User: The target is a TIGR00725 family protein with this sequence: MGLKNKRRIAIFGAGICDDEIYQLAYEVGRLLAPKAIVYTGGLGGVMEAASKGALEAGGLTVGILPGNRAQDANPYVLVPIITSMGEARNMILVKTAEVAIAISGSYGTLSEIALALKAWKPVIGLKTWPNIEGVTYVDTPEEAVAQAFEALKVTKEQI
The starting minibinder has this sequence: MLTREEFNKRMKEAAKRFVENGIDDAEQFNEVHELIKEYAKDPEESPQEIANFYIDFYEEVDKLQ

Computed backbone of the complex, before any changes:
């Protein structure tokens, strides 16, 4: 199956965003779809946009939901994971991801970045909180995707 | 208003409640989130300091498990 060769990439970002950020997240998801499974918290805003971009490009989308209802997922989550863990489900998202891309966001996004860095996961920042040690900052969706796969090449070559 | 000692104490107490309440802990995380917002005055000037507060919280959770 081709799915075992797809990489696991998480998208962090707020559940509400403006149209500009929505489009950036959409493009990241679209560009990731050929080579990655896209993981999010499954809700709106950035999470929805990235899921939409990936799904419309034929990719697999997973949502790690905080509540107990699959219908809480945005419409573009193909595989909803029902956790009832609230914000603690972010630990599942971070541990599952091989790389994370943080897009814009709020304090919740800061906590996801911090947890990913603590777990030694590469973090790519696009229009997000600046000047966090360990984050690789980029300016475009294309750069975000390129840097995500560059981080994965280093890990893969070490095996 | 909130001293470093009071902040640290409340963060450790929140980590204990996080561990004790199991996986349904959205209220515990929201408490931590609001506590960090109250203590840290300008996240735009020092997002690293804010990130470190979250890292330190999760390190305390790990110690308790």
């Amino acid at each position: 199956m081709g799915l075992k060769n797809k990489r696991r990439i998480a998208i962090f970002g707020a559940g509400i965003c403006d149209d500009e950020i929505y489009q950036l997240a959409y493009e990241v998801g679209r560009l990731l779809a050929p080579k990655a499974i896209v993981y999010t918290g499954g809700l709106g805003g950035v999470m929805e946009a990235a899921s939409k971009g990936a799904l419309e490009a034929g990719g697999l989308t997973v949502g790690i939901l905080p509540g107990n209802r699959a219908q809480d997922a945005n419409p573009y989550v193909l595989v909803p994971i029902i956790t009832s863990m609230g914000e603690a489900r972010n630990m599942i998202l971070v541990k599952t991801a091989e790389v994370a891309i943080a897009i814009s966001g709020s304090y919740g996004t800061l906590s996801e970045i911090a947890l990913a860095l603590k777990a030694w996961k590469p973090v790519i920042g696009l229009k997000t909180w600046p000047n966090i040690e360990g984050v690789t900052y980029v300016d475009t969706p294309e750069e975000a995707v390129a840097q995500a796969f560059e981080a994965l090449k280093v890990t893969k070559e070490q095996i | 208003m909130l001293t470093r000692e009071e902040f640290n104490k409340r963060m450790k107490e929140a980590a204990k409640r996080f561990v004790e309440n199991g996986i349904d802990d959205a209220e515990q995380f929201n408490e931590v989130h609001e506590l960090i917002k109250e203590y840290a005055k300008d996240p735009e000037e020092s997002p690293q300091e804010i990130a470190n507060f979250y890292i330190d919280f999760y390190e305390e959770v790990d110690k308790l498990q």
Where do they meet?

Reply: The binder's second and third helices, with some help from its first helix and loops, lie against a mostly helical patch of the target. It takes in the target's Met85 to Met91, a helix running from Tyr107 to Lys118, and a loop from Trp129 to Glu133. All structures and binding effects here are computed, not measured, and may be mistaken. Each design is compared with the parent sequence, meaning the best one so far.

User: True or false: the binder mutation Asp62Trp changes binding very little.

Reply: False; predicted binding deteriorates. Asp62, on the third helix, forms a salt bridge with the target's Lys118. Tryptophan is bulky and uncharged, and with it the binder has no reliable modelled placement. Losing the charge pair is a plausible cause, though the added bulk could also matter. Asp62 stays.

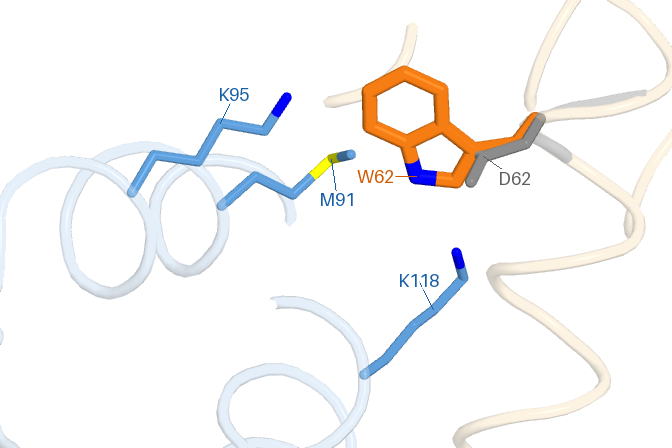
Asp62Trp laid onto the parent's pose near the target's Met91, Lys95 and Lys118, with the old side chain gray, the new one orange and target residues blue. Only one of the repeated predictions is pictured each time, with dashes for its possible hydrogen bonds; only those that persist from model to model count as bonds in the text.

User: Characterise the binding outcome of Tyr54Val.

Reply: Impaired binding is predicted. Tyr54, midway along the third helix, rests against the target's Tyr107 and Ser111. With valine, how the binder docks becomes uncertain. A short, branched side chain probably cannot cover the surface that the tyrosine does, so the parent sequence stands.

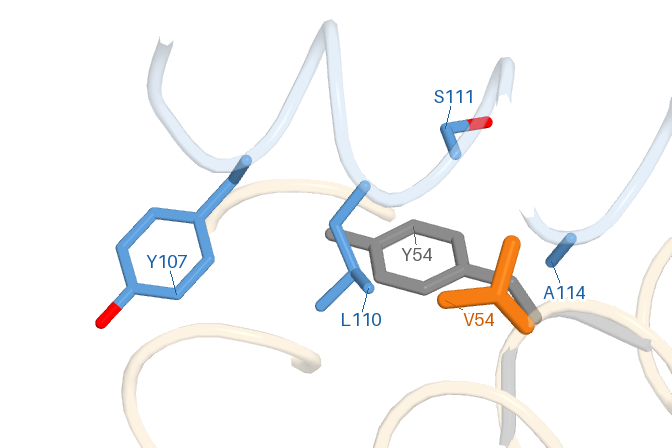
Tyr54Val beside the target's Tyr107, Leu110, Ser111 and Ala114.

User: Real talk, is Gln48Phe bad news for binding?

Reply: Yes, binding is expected to suffer. Gln48, early in the third helix, touches the target's Ile132 and Glu133 and hydrogen bonds to the backbone of Glu133. A phenylalanine side chain cannot make that bond, which may be why this design finds no convincing position on the target. Gln48 is kept.

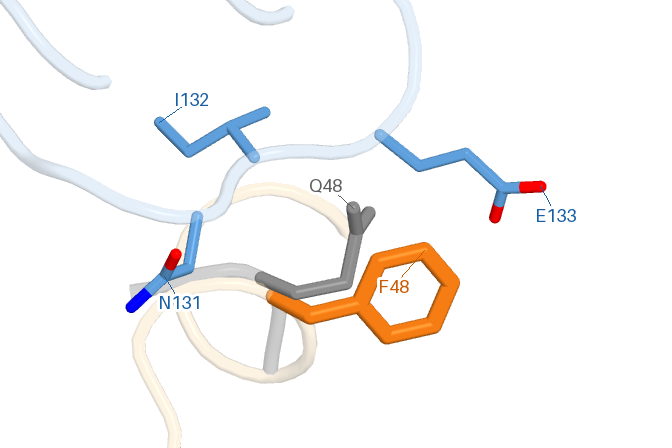
Gln48Phe laid onto the parent's pose near the target's Asn131, Ile132 and Glu133.

User: Following Pro43Ala, how does the binder compare with the parent sequence?

Reply: It is predicted to bind better. Pro43, in the loop before the third helix, touches the target's Tyr107 and Trp129, whereas alanine makes no consistent contact. The binder shifts, however. Its Ala26 meets the target's Met85, and its Asn30 hydrogen bonds to the backbone of the target's Glu87. Binder Phe29 takes over from Phe18 against the target's Ala88, while leaving Ser111. Removing the rigid proline may let the second helix settle more favorably. This design becomes the parent sequence.

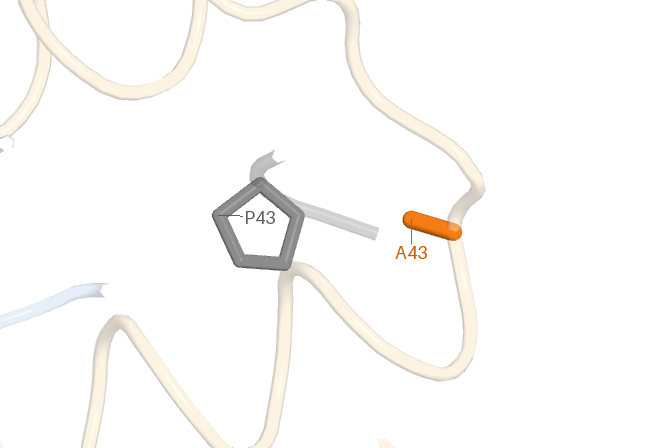
Pro43Ala with the old binder laid onto the new pose, and no target residue close enough to be drawn.

User: True or false: Ala26Ser makes little difference to binding.

Reply: True, according to the prediction. Ala26, on the second helix, touches the target's Met85, and serine keeps that contact while also reaching Gly86. Elsewhere, binder Phe18 meets the target's Met91 and binder Ile50 meets Trp129. The extra contacts bring no clear benefit, and either small side chain seems acceptable. Ala26 remains.

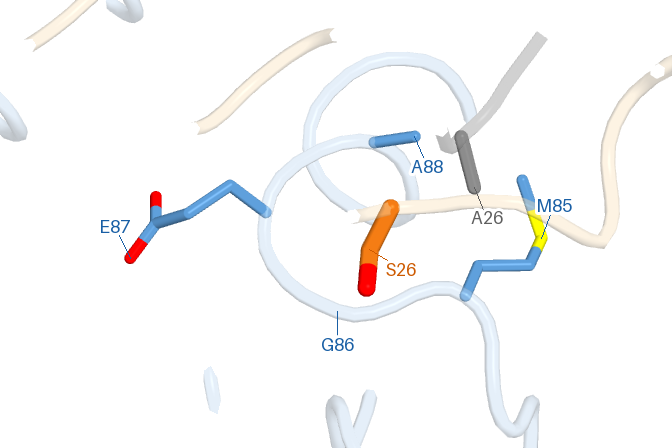
Ala26Ser beside the target's Met85, Gly86, Glu87 and Ala88.

User: How would you characterise the outcome of Ile50Val?

Reply: Computed binding is essentially unchanged. Both side chains sit on the third helix against the target's Tyr107 and Leu110. Binder His33 loses touch with Tyr107, and binder Pro47 with the target's Pro130, at no evident cost. Valine is a slightly shorter version of the same branched, nonpolar chemistry, which appears sufficient. The parent sequence keeps Ile50.

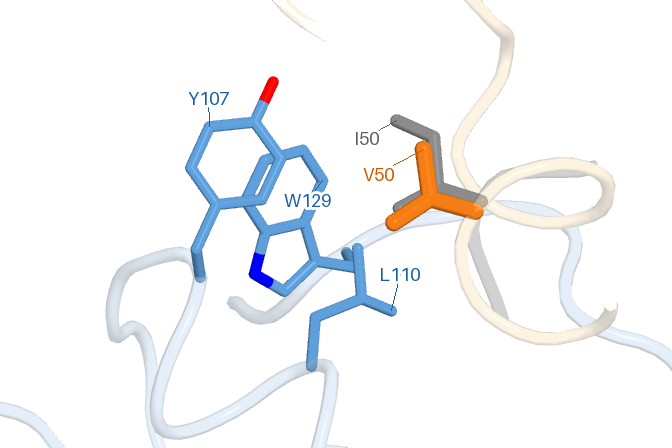
Ile50Val beside the target's Tyr107, Leu110 and Trp129.

User: Is Ala51Leu bad news for binding?

Reply: No, good news: predicted binding rises. Ala51, on the third helix, only grazes the target's Leu110, Ala114 and Ile132. Leucine nestles against all of them and reaches Ile113 too, while binder Phe29 regains the target's Ser111. The likely reason is that alanine leaves this hydrophobic hollow underfilled. Leu51 joins Ala43 in the parent sequence.

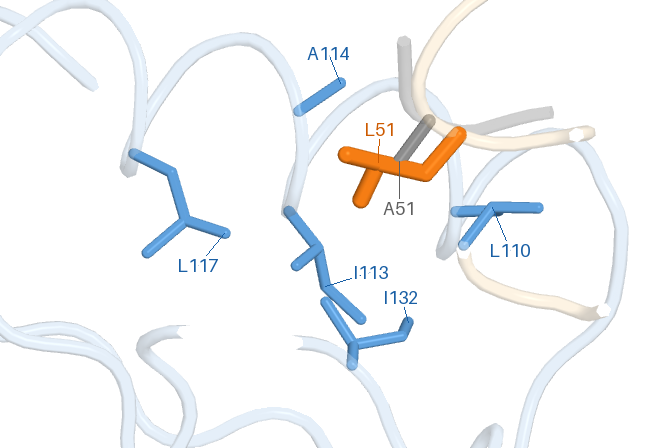
Ala51Leu among the target's Leu110, Ile113, Ala114, Leu117 and Ile132.

User: After Tyr58Val, how does binding compare with the parent sequence?

Reply: It is modelled as worse. Tyr58, farther along the third helix, lies against the target's Met91, Leu115 and Lys118 and hydrogen bonds to the backbone of Ser111. Valine retains only Lys118. Binder Phe29 trades the target's Ser111 for Met91, and binder Glu59 gains a salt bridge with Lys118, but these apparently cannot replace the broad ring and its hydroxyl. Tyr58 stays.

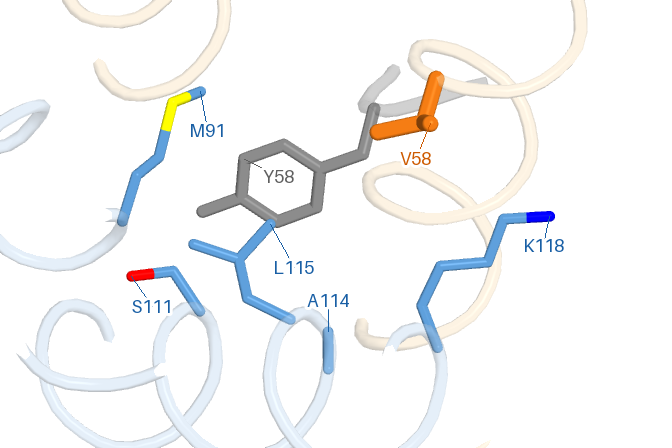
Tyr58Val near the target's Met91, Ser111, Ala114, Leu115 and Lys118.

User: True or false: Leu51Val leaves binding much as it is.

Reply: False; predicted binding improves. Valine gives up leucine's contact with the target's Ile113 but keeps Leu110, Ala114 and Ile132. On the second helix, Phe29 gains the target's Met91 and Asn30 gains Ala88. Meanwhile, binder Pro47 and Ile55 lose the target's Pro130 and Ala114, respectively. Valine may fill the hollow better than alanine while letting the binder seat more comfortably than leucine does. Val51 is carried forward.

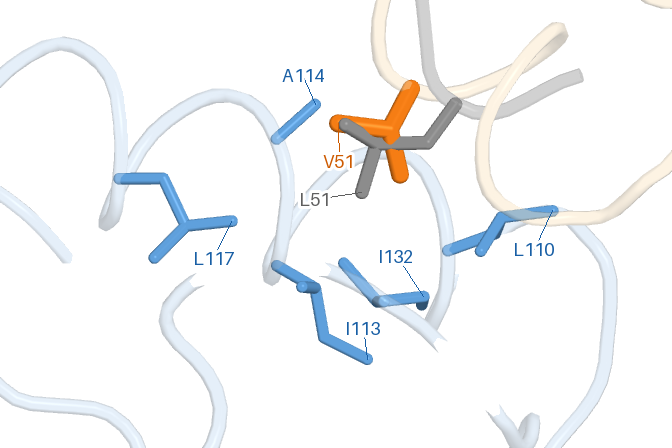
Leu51Val among the target's Leu110, Ile113, Ala114, Leu117 and Ile132.

User: Characterise what His33Leu does to binding.

Reply: Binding is predicted to be severely impaired. In the current parent sequence, His33 on the second helix lies against the target's Glu87. With leucine, no dependable arrangement of the complex emerges. A polar ring plausibly suits this acidic neighbor better than a purely hydrocarbon side chain does. His33 is retained.

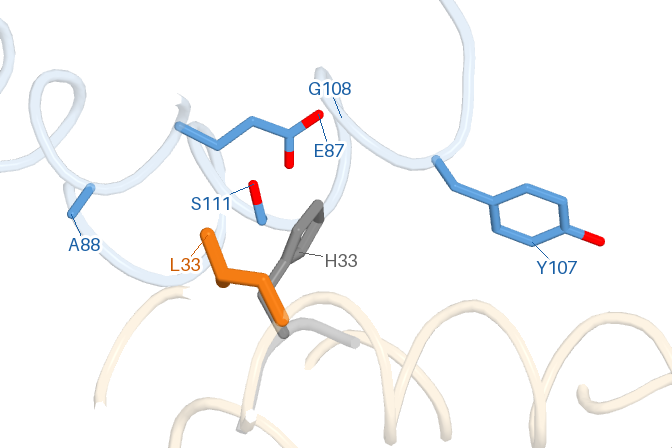
His33Leu near the target's Glu87, Ala88, Tyr107, Gly108 and Ser111.

User: Real talk, does Tyr54Phe hurt binding?

Reply: Yes, predicted binding suffers badly. Phenylalanine lacks only the hydroxyl, and it touches the target's Ser111 and Ala114 just as tyrosine now does. The losses appear elsewhere: binder Asp25, Phe29 and Asn30 part from the target's Met91, Ser111 and Ala88, respectively. The hydroxyl may help position the binder, but no hydrogen bond from it to the target is evident, so the local contacts do not explain so large a drop. Tyr54 stays.

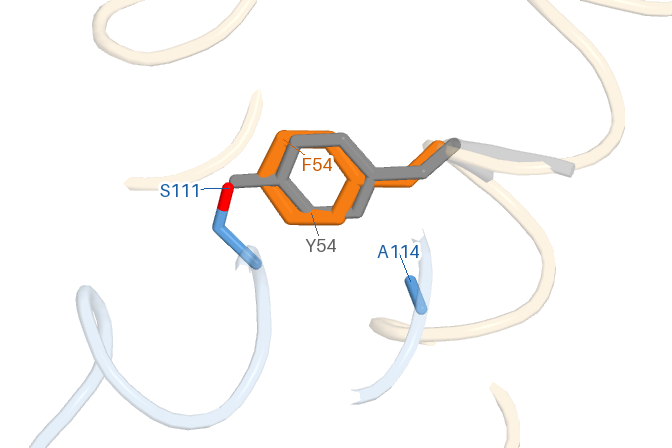
Tyr54Phe beside the target's Ser111 and Ala114.

User: Following His33Thr, how does the binder compare with the parent sequence?

Reply: It is expected to bind far worse. Threonine does not hold histidine's contact with the target's Glu87, or any lasting substitute. Binder Asn30 also loses its hydrogen bonds to the target backbone at Met85 and Glu87, and binder Asp25 leaves the target's Met91. Taken with the leucine result, this suggests that neither bulk nor polarity alone is enough, and that histidine's combination of reach, shape and polarity supports this helix. The mutation is dropped.

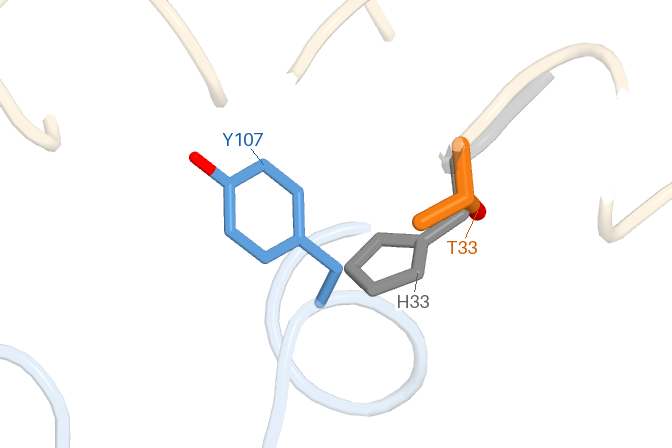
His33Thr with the old binder laid onto the new pose, near the target's Tyr107.

User: True or false: Lys37Met has little effect on binding.

Reply: False; computed binding weakens. Lys37, on the second helix, leans on the target's Tyr107, and methionine does too. Binder Pro47 gains the target's Leu110, but binder Phe29, Asn30 and Ala40 lose the target's Ser111, Ala88 and Tyr107, respectively. Lysine's positive charge might be useful near the aromatic ring, although the contacts do not establish that. Lys37 remains.

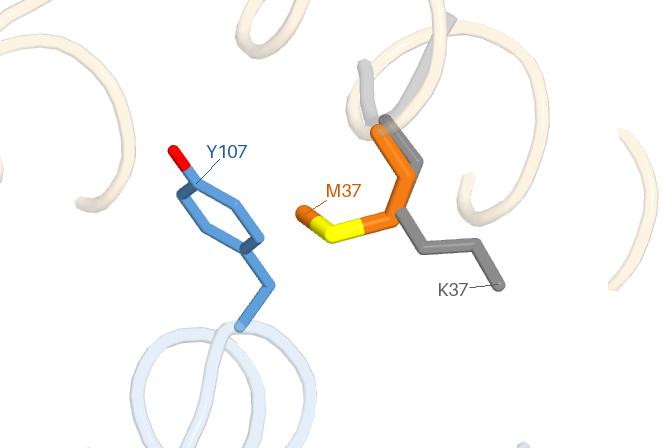
Lys37Met beside the target's Tyr107.

User: What is the binding outcome of Ile55Ala?

Reply: Greatly impaired binding is the prediction. Ile55, on the third helix, presses against the target's Lys118, whose long hydrocarbon stem can suit a nonpolar partner. Alanine makes no stable contact. Binder Asp25, Phe29 and Asn30 also come away from the target's Met91, Ser111 and Ala88, so isoleucine's bulk may steady the interface well beyond its own site. Ile55 is kept.

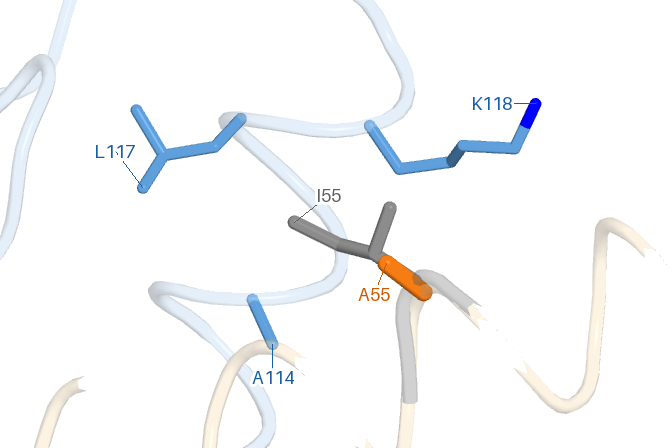
Ile55Ala near the target's Ala114, Leu117 and Lys118.

User: Is Tyr54Ala bad news for binding?

Reply: Yes, the predicted loss is large. Alanine removes the ring that lies against the target's Ser111 and Ala114, and the binder's placement becomes unreliable. With valine and phenylalanine also scoring below their parents, the position appears to need the whole tyrosine, ring and hydroxyl together. The parent sequence is unchanged.

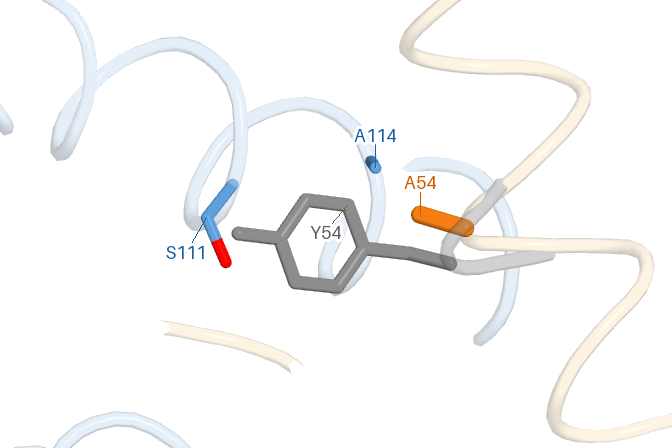
Tyr54Ala beside the target's Ser111 and Ala114.

User: Following Asp62Glu, how does the binder compare with the parent sequence?

Reply: It is predicted to bind better. Glutamate preserves aspartate's salt bridge with the target's Lys118, while binder Ala26 loses touch with the target's Met85. No new contact accounts for the gain, but the longer side chain may present its charge at a more comfortable distance or angle. That would fit the poorer result with uncharged tryptophan. Glu62 is carried forward.

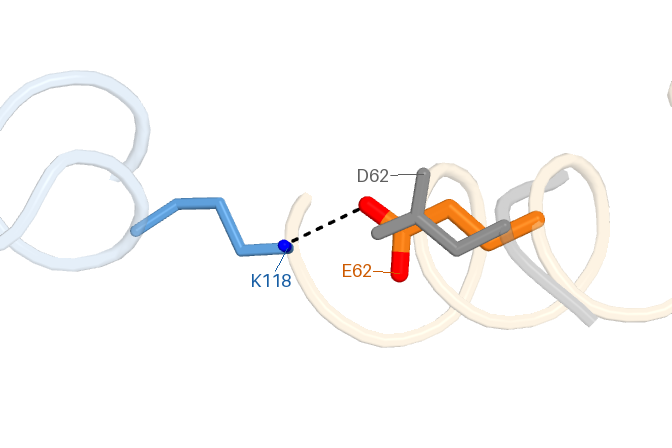
Asp62Glu beside the target's Lys118.

User: Which design is best overall?

Reply: The one combining Pro43Ala, Ala51Val (reached by way of leucine) and Asp62Glu. It is predicted to bind far better than the starting design, and its interface is modelled with confidence. Its sequence is: MLTREEFNKRMKEAAKRFVENGIDDAEQFNEVHELIKEYAKDAEESPQEIVNFYIDFYEEVEKLQ

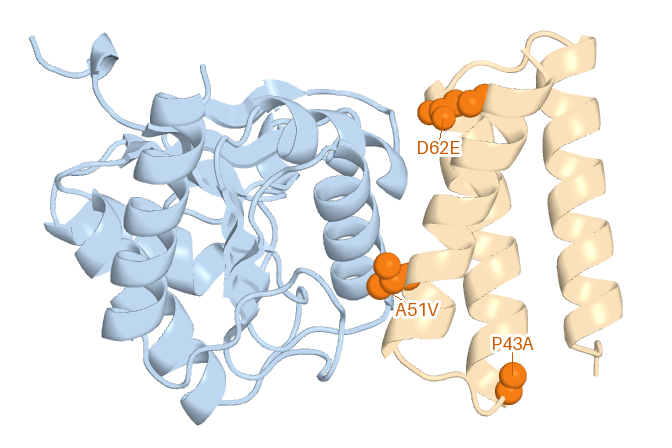
The whole final complex, with the target pale blue, the binder pale orange and the side chains that differ from the start as orange spheres.

User: What does this target want from a binder?

Reply: The predictions favor two helices working together. On the binder's third helix, they favor a compact hydrophobic residue at 51, best of those tried being valine, facing the target's Leu110, Ala114 and Ile132. They also favor tyrosine at 54 over the target's Ser111 and Ala114, and at 58 against Leu115. The target's Lys118 is best served by a bulky nonpolar residue at 55 and an acid at 62, preferably glutamate. At the helix's other end, Gln48 supplies a hydrogen bond to the target's Glu133 backbone.

On the second helix, they favor His33 beside the target's Glu87 and Lys37 against Tyr107. Binder Phe29 and Asn30 add nonpolar contact and hydrogen bonds to the target backbone, though neither is tested by mutation. Alanine is preferred to proline at 43, in the connecting loop, while 26 tolerates serine and 50 tolerates valine.

The changes to avoid are shrinking binder residues 54, 55 or 58, removing the Tyr54 hydroxyl, replacing His33 with leucine or threonine, and putting hydrophobic side chains in place of Gln48, Lys37 or the acid at 62.